# Reshaping a minibinder against adenoviral E4 34K

A loop tyrosine, offering both an aromatic ring and a hydroxyl group, marked the binding site on E4 34K from bottlenose dolphin adenovirus 1. Facing it was a helical minibinder of 93 residues.

Target: MNTKTKVLKPSNCVEMHLGEKSLSPIICKNSIHARTEEYVVVTKTRGFNYKFDIALVIPPGYYATVSLSSVFQRRDLVHSCDYNLFQGYIRTLQLFIHALDTVIIPRGTTICEVSLHPQK

Starting binder: SIGLMGLPYLLLKNIDRENLDRMSEGELENLERQAKKYGKEAQEMAKILRRAKEEKDPKKLEALQKELEDAVRNYINSRPQEEIDASYAEFTQ

The predicted pose of the binder on its target:
């Protein structure tokens, strides 16, 4: 069941539909920052695809960039493979991360930044 | 005492070829004994480390590392959140 229970429509950012496991994101002027929904284990042996219980709605004429949050404390050890999402409904927000050493990240950590950009 | 969150962290950091090769049987037995203090999910994590110590194939070792990550997630989810959070805070200090 992929039932989203809360809808956030910030004025200069992507629309987010939050599932039951999701914690409230941090809303900034041009970005929205998602928090971990559980303890996250990242090791240096392979990349890790973290899936949030969050859907995105990207308006026509825009694209969104998904990246490691600028406020995440362990950016010295954890890196993301940033990527773009184009208009439409994205069922599952994903963050692609890898670590230079083993990191266990507690639930509720601000880790993922989603920014909205005009296509032109 | 290694603590609730010290155990999975230690196991995850040691599940690579270099650390496994340096680990003595006595050290592994000690980890297995400590895992018994924290229940069946902790014991499953220790069993994975023992299997990894004996594994020679790099591809199979990589699979065991993934298996340990899943087992750690299971271990954390098997306990009350407040207990895990308290141990994590103590462990990181």
């Amino acid at each position: 069941m992929n039932t989203k229970t809360k809808v956030l429509k910030p004025s200069n950012c992507v629309e987010m539909h939050l599932g039951e496991k999701s914690l409230s994101p941090i809303i900034c002027k041009n970005s929205i920052h998602a928090r971990t929904e559980e303890y996250v284990v990242v090791t240096k042996t392979r990349g890790f695809n973290y899936k949030f219980d969050i859907a995105l709605v990207i308006p026509p004429g825009y694209y969104a960039t998904v990246s490691l949050s600028s406020v995440f404390q362990r950016r010295d050890l954890v890196h993301s493979c940033d990527y773009n999402l184009f208009q439409g409904y994205i069922r599952t927000l994903q963050l692609f991360i890898h670590a230079l050493d083993t990191v266990i990240i507690p639930r509720g950590t601000t880790i993922c930044e989603v920014s909205l950009h005009p296509q032109k | 005492s290694i603590g609730l969150m010290g155990l999975p962290y230690l196991l995850l950091k040691n599940i690579d070829r270099e650390n496994l090769d340096r680990m003595s049987e006595g050290e592994l037995e000690n980890l297995e004994r400590q895992a018994k203090k924290y229940g069946k999910e902790a014991q499953e994590m220790a069993k994975i480390l023992r299997r990894a110590k004996e594994e020679k194939d790099p591809k199979k070792l990589e699979a065991l590392q993934k298996e340990l990550e899943d087992a750690v997630r299971n271990y954390i989810n098997s306990r009350p959140q407040e207990e895990i959070d308290a141990s994590y805070a103590e462990f990181t200090q």

All structures and binding outcomes here were computed, not measured. Each round changed the working design, the best binder so far. Residues belong to the binder unless assigned to the target.

## Round 1

The pair p.Glu69Ile + p.Ile76Arg was expected to weaken binding greatly. In helix 5, Glu69 had hydrogen-bonded to target Thr43, and Ile76 had rested against target Tyr39. No reliable complex emerged, perhaps because one change removed a hydrogen-bond acceptor while the other put charge into a nonpolar contact.

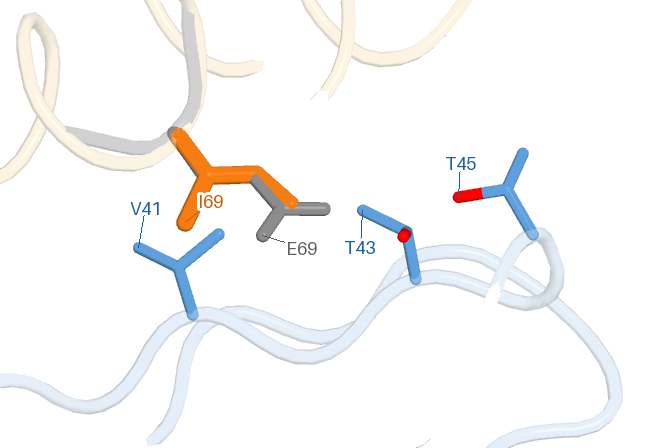
The p.Glu69Ile change is overlaid on the earlier pose, with the old side chain gray, the new orange, and target Val41, Thr43 and Thr45 blue. Each close-up shows one of several predicted models, with close polar atoms joined by dashes; the description keeps to bonds found in a majority of the models.

## Round 2

The p.Arg73Phe + p.Asp85Ser variant's predicted engagement with the target faded sharply. Arg73 had grazed target Phe48, while Asp85 in helix 6 had hydrogen-bonded to target Tyr39. Serine may have been too short to substitute, although the variant's placement was uncertain.

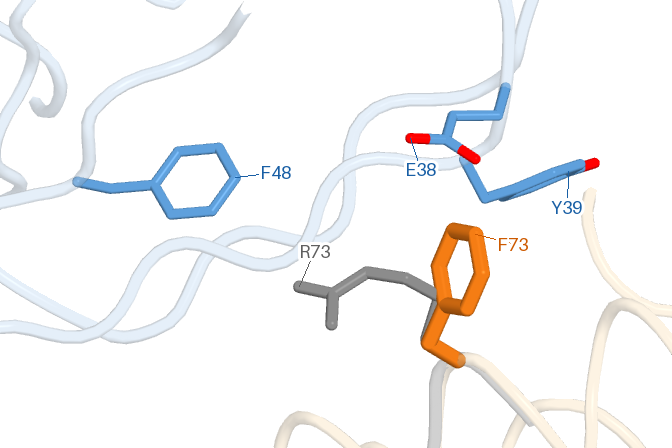
Overlaid on the earlier pose, p.Arg73Phe appears with target Glu38, Tyr39 and Phe48.

## Round 3

Introducing p.Met45Leu + p.Gln81Lys increased predicted affinity, and both changes entered the working design. Position 45 in helix 4 made no lasting target contact. In helix 6, Lys81 lay against target Arg107 as glutamine had, despite their like charges. Asp85 gained a salt bridge to that arginine, possibly outweighing the repulsion, but neither change could be credited alone.

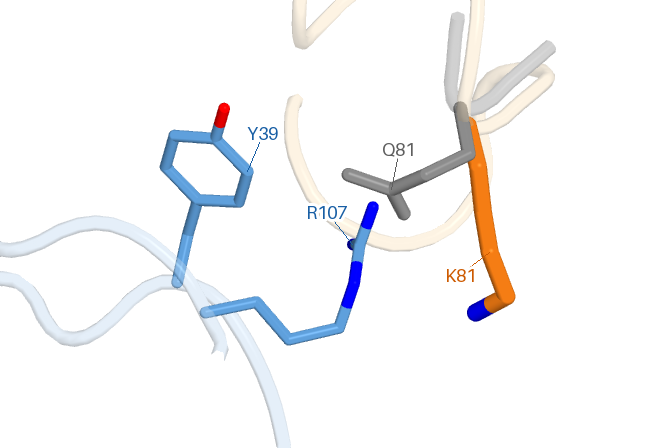
The p.Gln81Lys change appears with target Tyr39 and Arg107.

## Round 4

With p.Tyr9Phe + p.Asn77Tyr, modelled binding was far looser than the working design's. Tyr9 in helix 1 had contacted target Thr102 and Ile104. Asn77 had fitted against target Glu38 and Tyr39, hydrogen-bonding to the latter's backbone. No dependable pose remained; a bulky ring may have been unable to replace that compact amide.

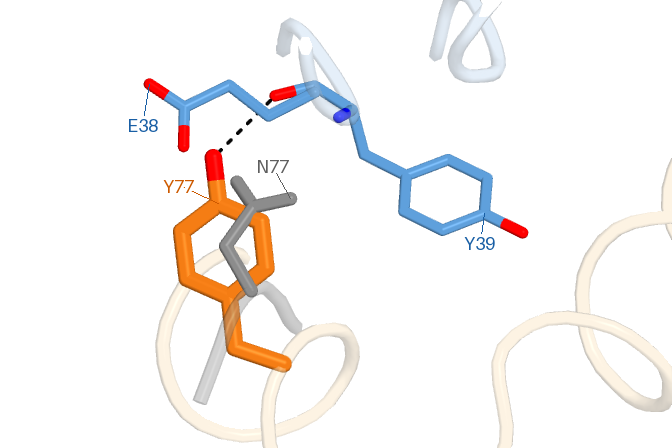
Target Glu38 and Tyr39 accompany p.Asn77Tyr.

## Round 5

Carrying p.Glu69Thr + p.Tyr88Ser, the binder was severely impaired in predicted binding, with no clear docking position. Glu69 had engaged target Thr43 and formed a salt bridge with target Arg46. Tyr88 had nestled against target Tyr39, Ile104 and Pro106, hydrogen-bonding to the Ile104 backbone. The small replacements presumably sacrificed both charge pairing and aromatic packing.

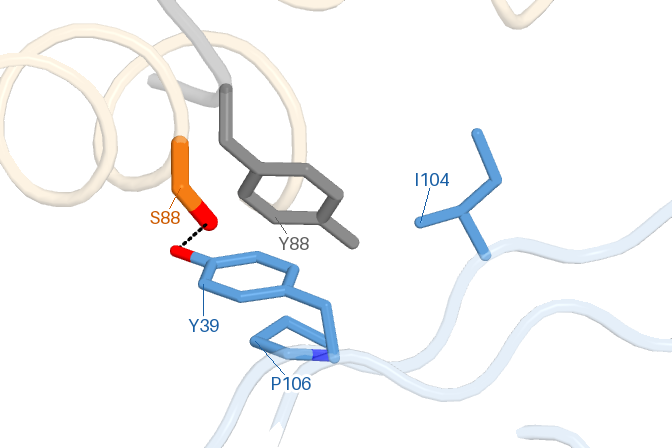
The p.Tyr88Ser change appears with target Tyr39, Ile104 and Pro106.

## Round 6

Together, p.Glu69Lys + p.Asp85Ser were expected to weaken binding severely. The two acids had paired with target Arg46 and Arg107, respectively. Reversing one charge and removing the other could explain why no convincing complex formed.

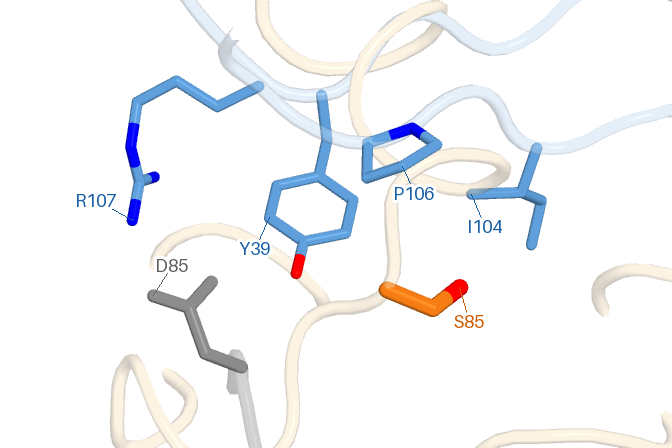
Overlaid on the earlier pose, p.Asp85Ser appears with target Tyr39 and Arg107.

## Round 7

The p.Leu20Ile + p.Leu61Phe variant's predicted engagement intensified, making it the working design. Neither position, in helices 2 and 5 respectively, steadily touched the target before or after. Elsewhere, Leu12 gained contact with target Thr43. Subtle repacking of the helices was possible, but direct contacts at the changed positions did not explain the gain.

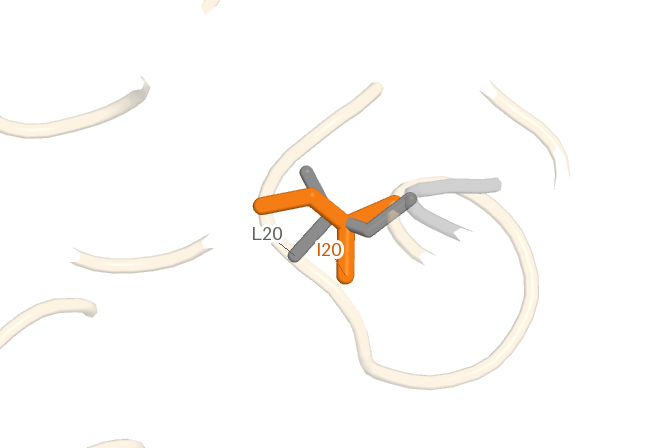
The p.Leu20Ile change is shown with no target residue near enough to draw.

## Round 8

Introducing p.Tyr9Leu + p.Glu69Tyr greatly decreased predicted affinity. Leu9 still reached target Ile104 but not Thr102. Tyr69 leaned on target Thr43, without glutamate's hydrogen bonds to target Thr43 and Thr45 or its salt bridge to target Arg46. Leu12 also lost target Thr43, and Arg73 traded its hold on target Val41 for a salt bridge with target Glu38, apparently inadequate compensation.

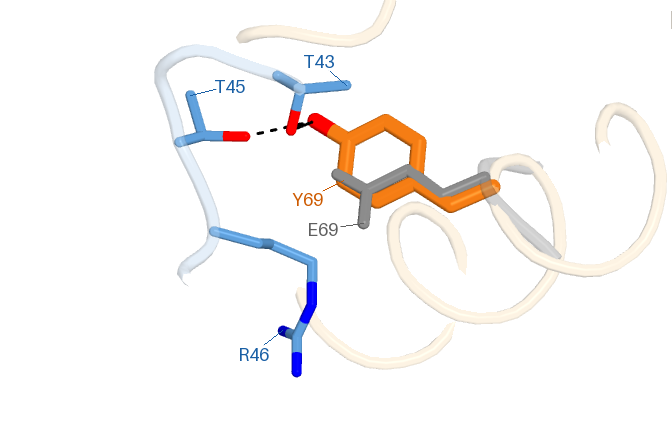
Target Thr43, Thr45 and Arg46 accompany p.Glu69Tyr.

## Round 9

The p.Glu69Lys + p.Ile76Gly binder was computed to be much looser than the working design and could not be placed reliably. Lysine would bring positive charge toward target Arg46, while glycine would remove the side chain touching target Tyr39 and might destabilize helix 5.

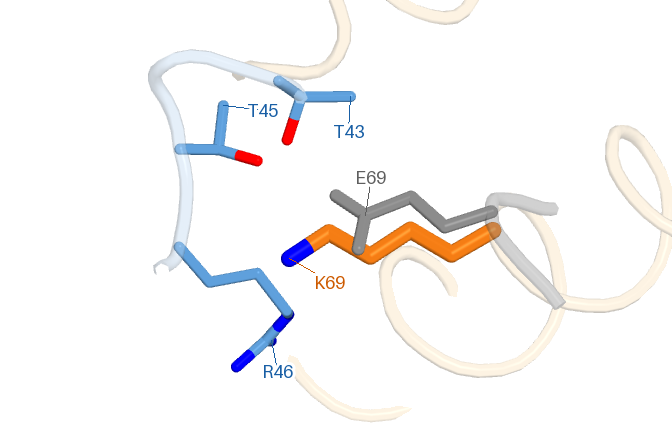
Overlaid on the earlier pose, p.Glu69Lys appears with target Thr43, Thr45 and Arg46.

## Round 10

Carrying p.Val72Phe + p.Lys81Gln, the binder was greatly impaired in modelled binding, and its pose was uncertain. Val72 had only brushed target Val41, and Lys81 had adjoined target Arg107. Because the starting design accommodated Gln81, crowding by phenylalanine seemed the likelier cause, though it was not tested alone.

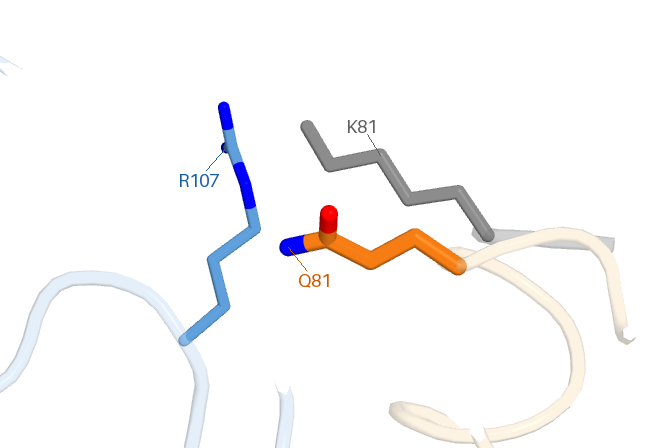
The p.Lys81Gln change appears with target Arg107.

## Round 11

The combination p.Glu69Lys + p.Ile76Phe was expected to weaken binding drastically. No trustworthy pose emerged, although position 76, previously against target Tyr39, stayed hydrophobic. Charge reversal near target Arg46 was again a plausible cause, as was the ring's extra bulk.

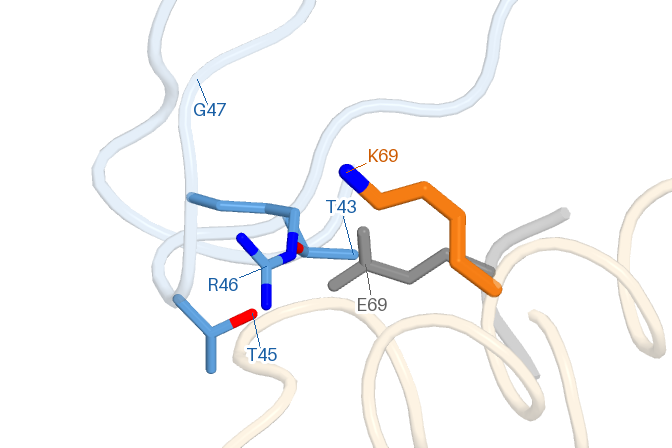
Target Thr43, Thr45, Arg46 and Gly47 accompany p.Glu69Lys, overlaid on the earlier pose.

## Round 12

The p.Tyr9Gly + p.Leu12Phe variant's modelled engagement fell steeply, leaving its placement unresolved. Tyr9 and Leu12 had together covered target Thr43, Thr102 and Ile104. Glycine probably left a gap along helix 1 that a larger residue one turn away could not fill.

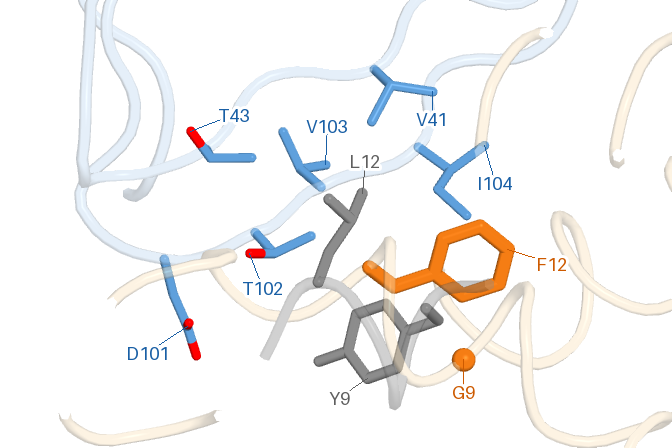
Overlaid on the earlier pose, p.Tyr9Gly + p.Leu12Phe appear with target Thr43, Thr102 and Ile104.

## Round 13

Introducing p.Lys13Leu + p.Glu69Tyr sharply lowered computed affinity and gave no credible complex. Lys13 had formed a salt bridge with target Asp101, as Glu69 had with target Arg46. Neutral replacements could sustain neither, presumably loosening helices 1 and 5 together.

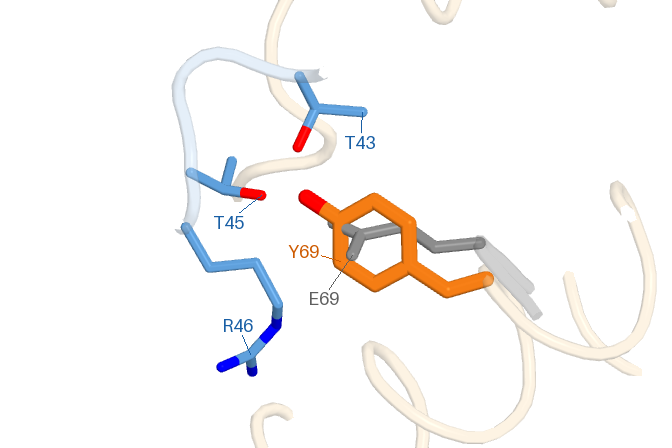
Target Thr43, Thr45 and Arg46 accompany p.Glu69Tyr, overlaid on the earlier pose.

## Round 14

With p.Tyr9Phe + p.Arg73Glu, predicted binding was far looser than the working design's. Glu73 kept arginine's hydrogen bond to the target Val41 backbone and paired with target Arg46, but lost target Phe48. Phe9 kept target Ile104 while exchanging target Thr102 for Tyr39. Met5 lost both target Tyr39 and Ile104. These packing losses may have outweighed the new salt bridge and fresh contacts by Leu12 and Lys66.

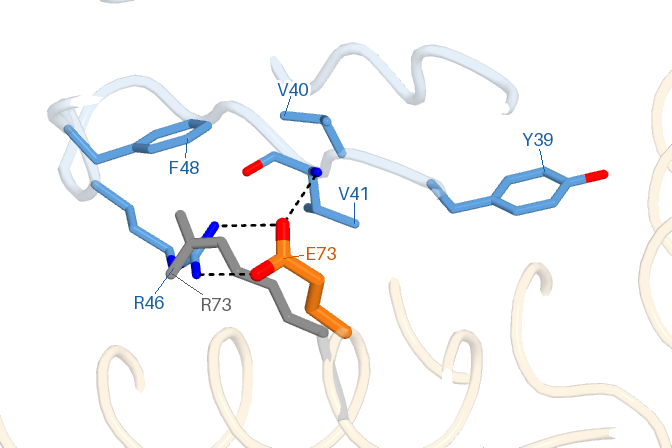
The p.Arg73Glu change appears with target Val41, Arg46 and Phe48.

## Round 15

Carrying p.Lys13Glu + p.Glu69Asp, the binder was heavily impaired in predicted binding and lacked a settled pose. Glu13 would confront target Asp101 with a like charge. Asp69 remained acidic but, being one carbon shorter, might have fallen short of target Thr43, Thr45 and Arg46.

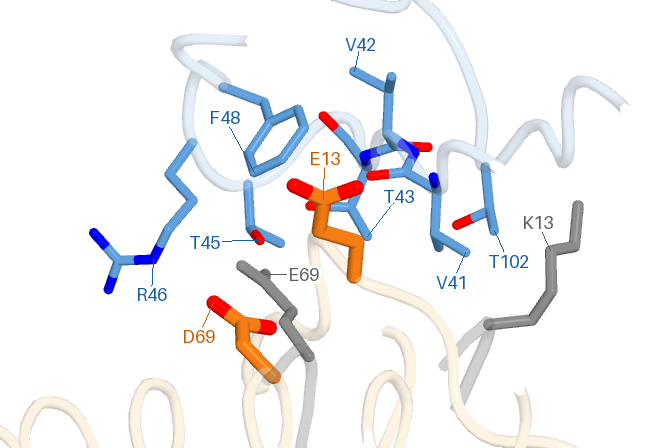
Overlaid on the earlier pose, p.Lys13Glu + p.Glu69Asp appear with target Thr43, Thr45, Arg46 and Thr102.

## Round 16

The pair p.Leu12Gln + p.Arg73Ile was expected to weaken binding greatly, and docking was inconclusive. Glutamine added polarity where leucine had met target Thr43 and Thr102. Isoleucine's side chain could not reproduce arginine's hydrogen bond to the target Val41 backbone. Either might have mattered.

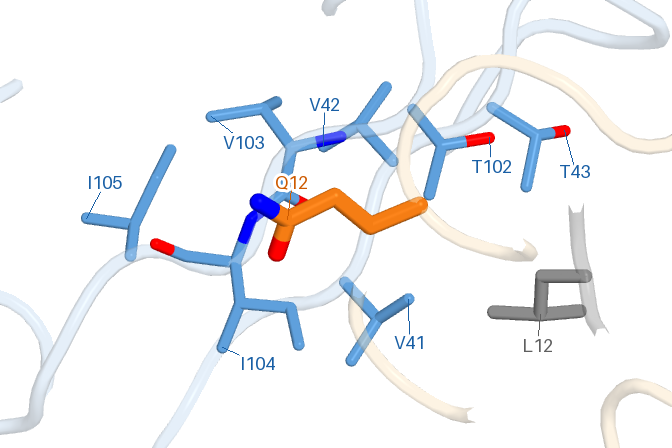
Target Val41, Thr43, Thr102 and Ile104 accompany p.Leu12Gln, overlaid on the earlier pose.

## Round 17

The p.Lys13Asp + p.Asp85Glu variant's computed engagement faded drastically, with no reliable arrangement found. Asp13 probably repelled target Asp101, lysine's former partner, while the longer Glu85 may have fitted poorly against target Tyr39 and Arg107.

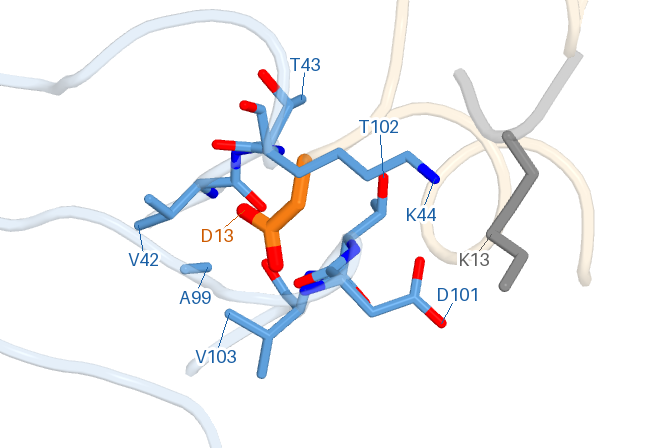
Overlaid on the earlier pose, p.Lys13Asp appears with target Lys44, Asp101 and Thr102.

## Round 18

Introducing p.Lys81Arg + p.Asp85Glu greatly reduced predicted affinity despite preserving both charges. Arg81 stayed near the like charge of target Arg107 but no longer packed against it. Glu85 lost the salt bridge to that arginine and merely skimmed target Tyr39, without a hydrogen bond. Side-chain geometry therefore seemed to matter alongside charge.

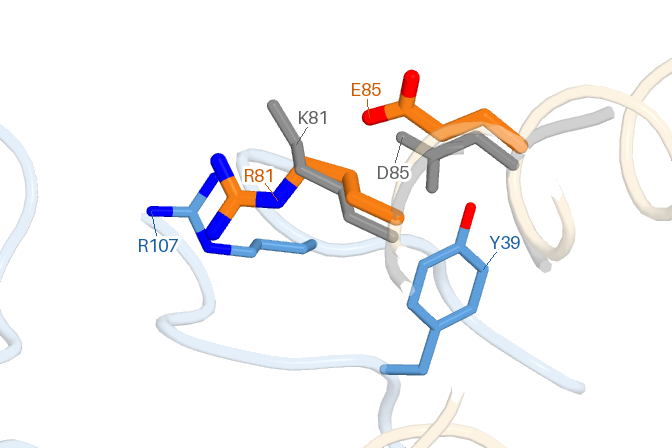
Target Tyr39 and Arg107 accompany p.Lys81Arg + p.Asp85Glu.

## Round 19

Carrying p.Arg73Lys + p.Asp85Glu, the binder fell far below the working design in predicted binding, and its position was doubtful. Lysine lacked arginine's flat guanidinium group, which may have suited target Val41 and Phe48. Glu85 again risked disturbing the bonds to target Tyr39 and Arg107.

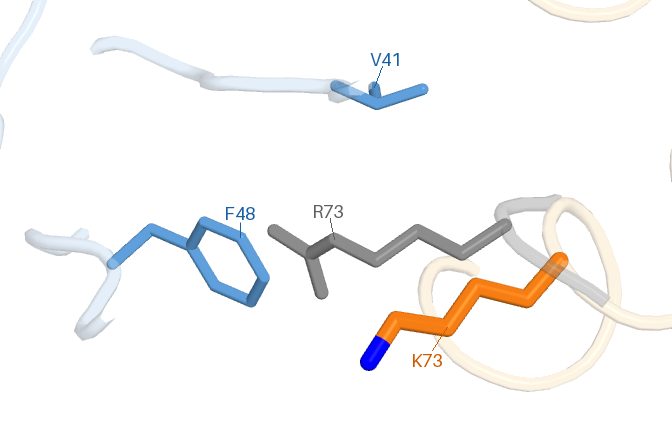
Overlaid on the earlier pose, p.Arg73Lys appears with target Val41 and Phe48.

## What the predictions favored

The best design came from round 7 and carried p.Leu20Ile + p.Met45Leu + p.Leu61Phe + p.Gln81Lys. It was predicted to bind far better than the start, with a confidently modelled interface.

Final binder: SIGLMGLPYLLLKNIDRENIDRMSEGELENLERQAKKYGKEAQELAKILRRAKEEKDPKKFEALQKELEDAVRNYINSRPKEEIDASYAEFTQ

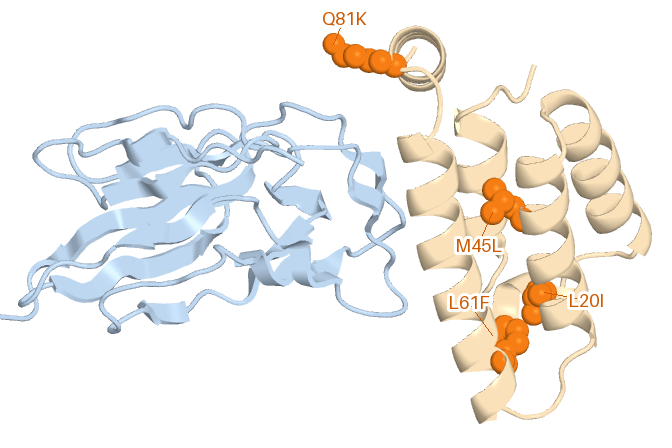
The final complex shows the target in pale blue and the binder in pale orange, with side chains differing from the start as orange spheres.

The predictions favored nonpolar and aromatic cover over target Tyr39, Thr102 and Ile104, supplied by Met5, Tyr9, Leu12, Ile76, Ile84, Tyr88 and Phe91. Arg73, Asn77 and Tyr88 added hydrogen bonds to the target backbone. Complementary charges completed the interface: Lys13 with target Asp101, Glu62 and Glu69 with target Arg46, and Asp85 with target Arg107.

The models argued against removing or reversing these charges, shrinking the aromatic contacts, or assuming that similar side chains were interchangeable. Every variant that altered Lys13, Glu69, Arg73 or Asp85 fared far worse, although paired changes left individual contributions uncertain. Predicted gains came from keeping those contacts while varying positions beside or outside them.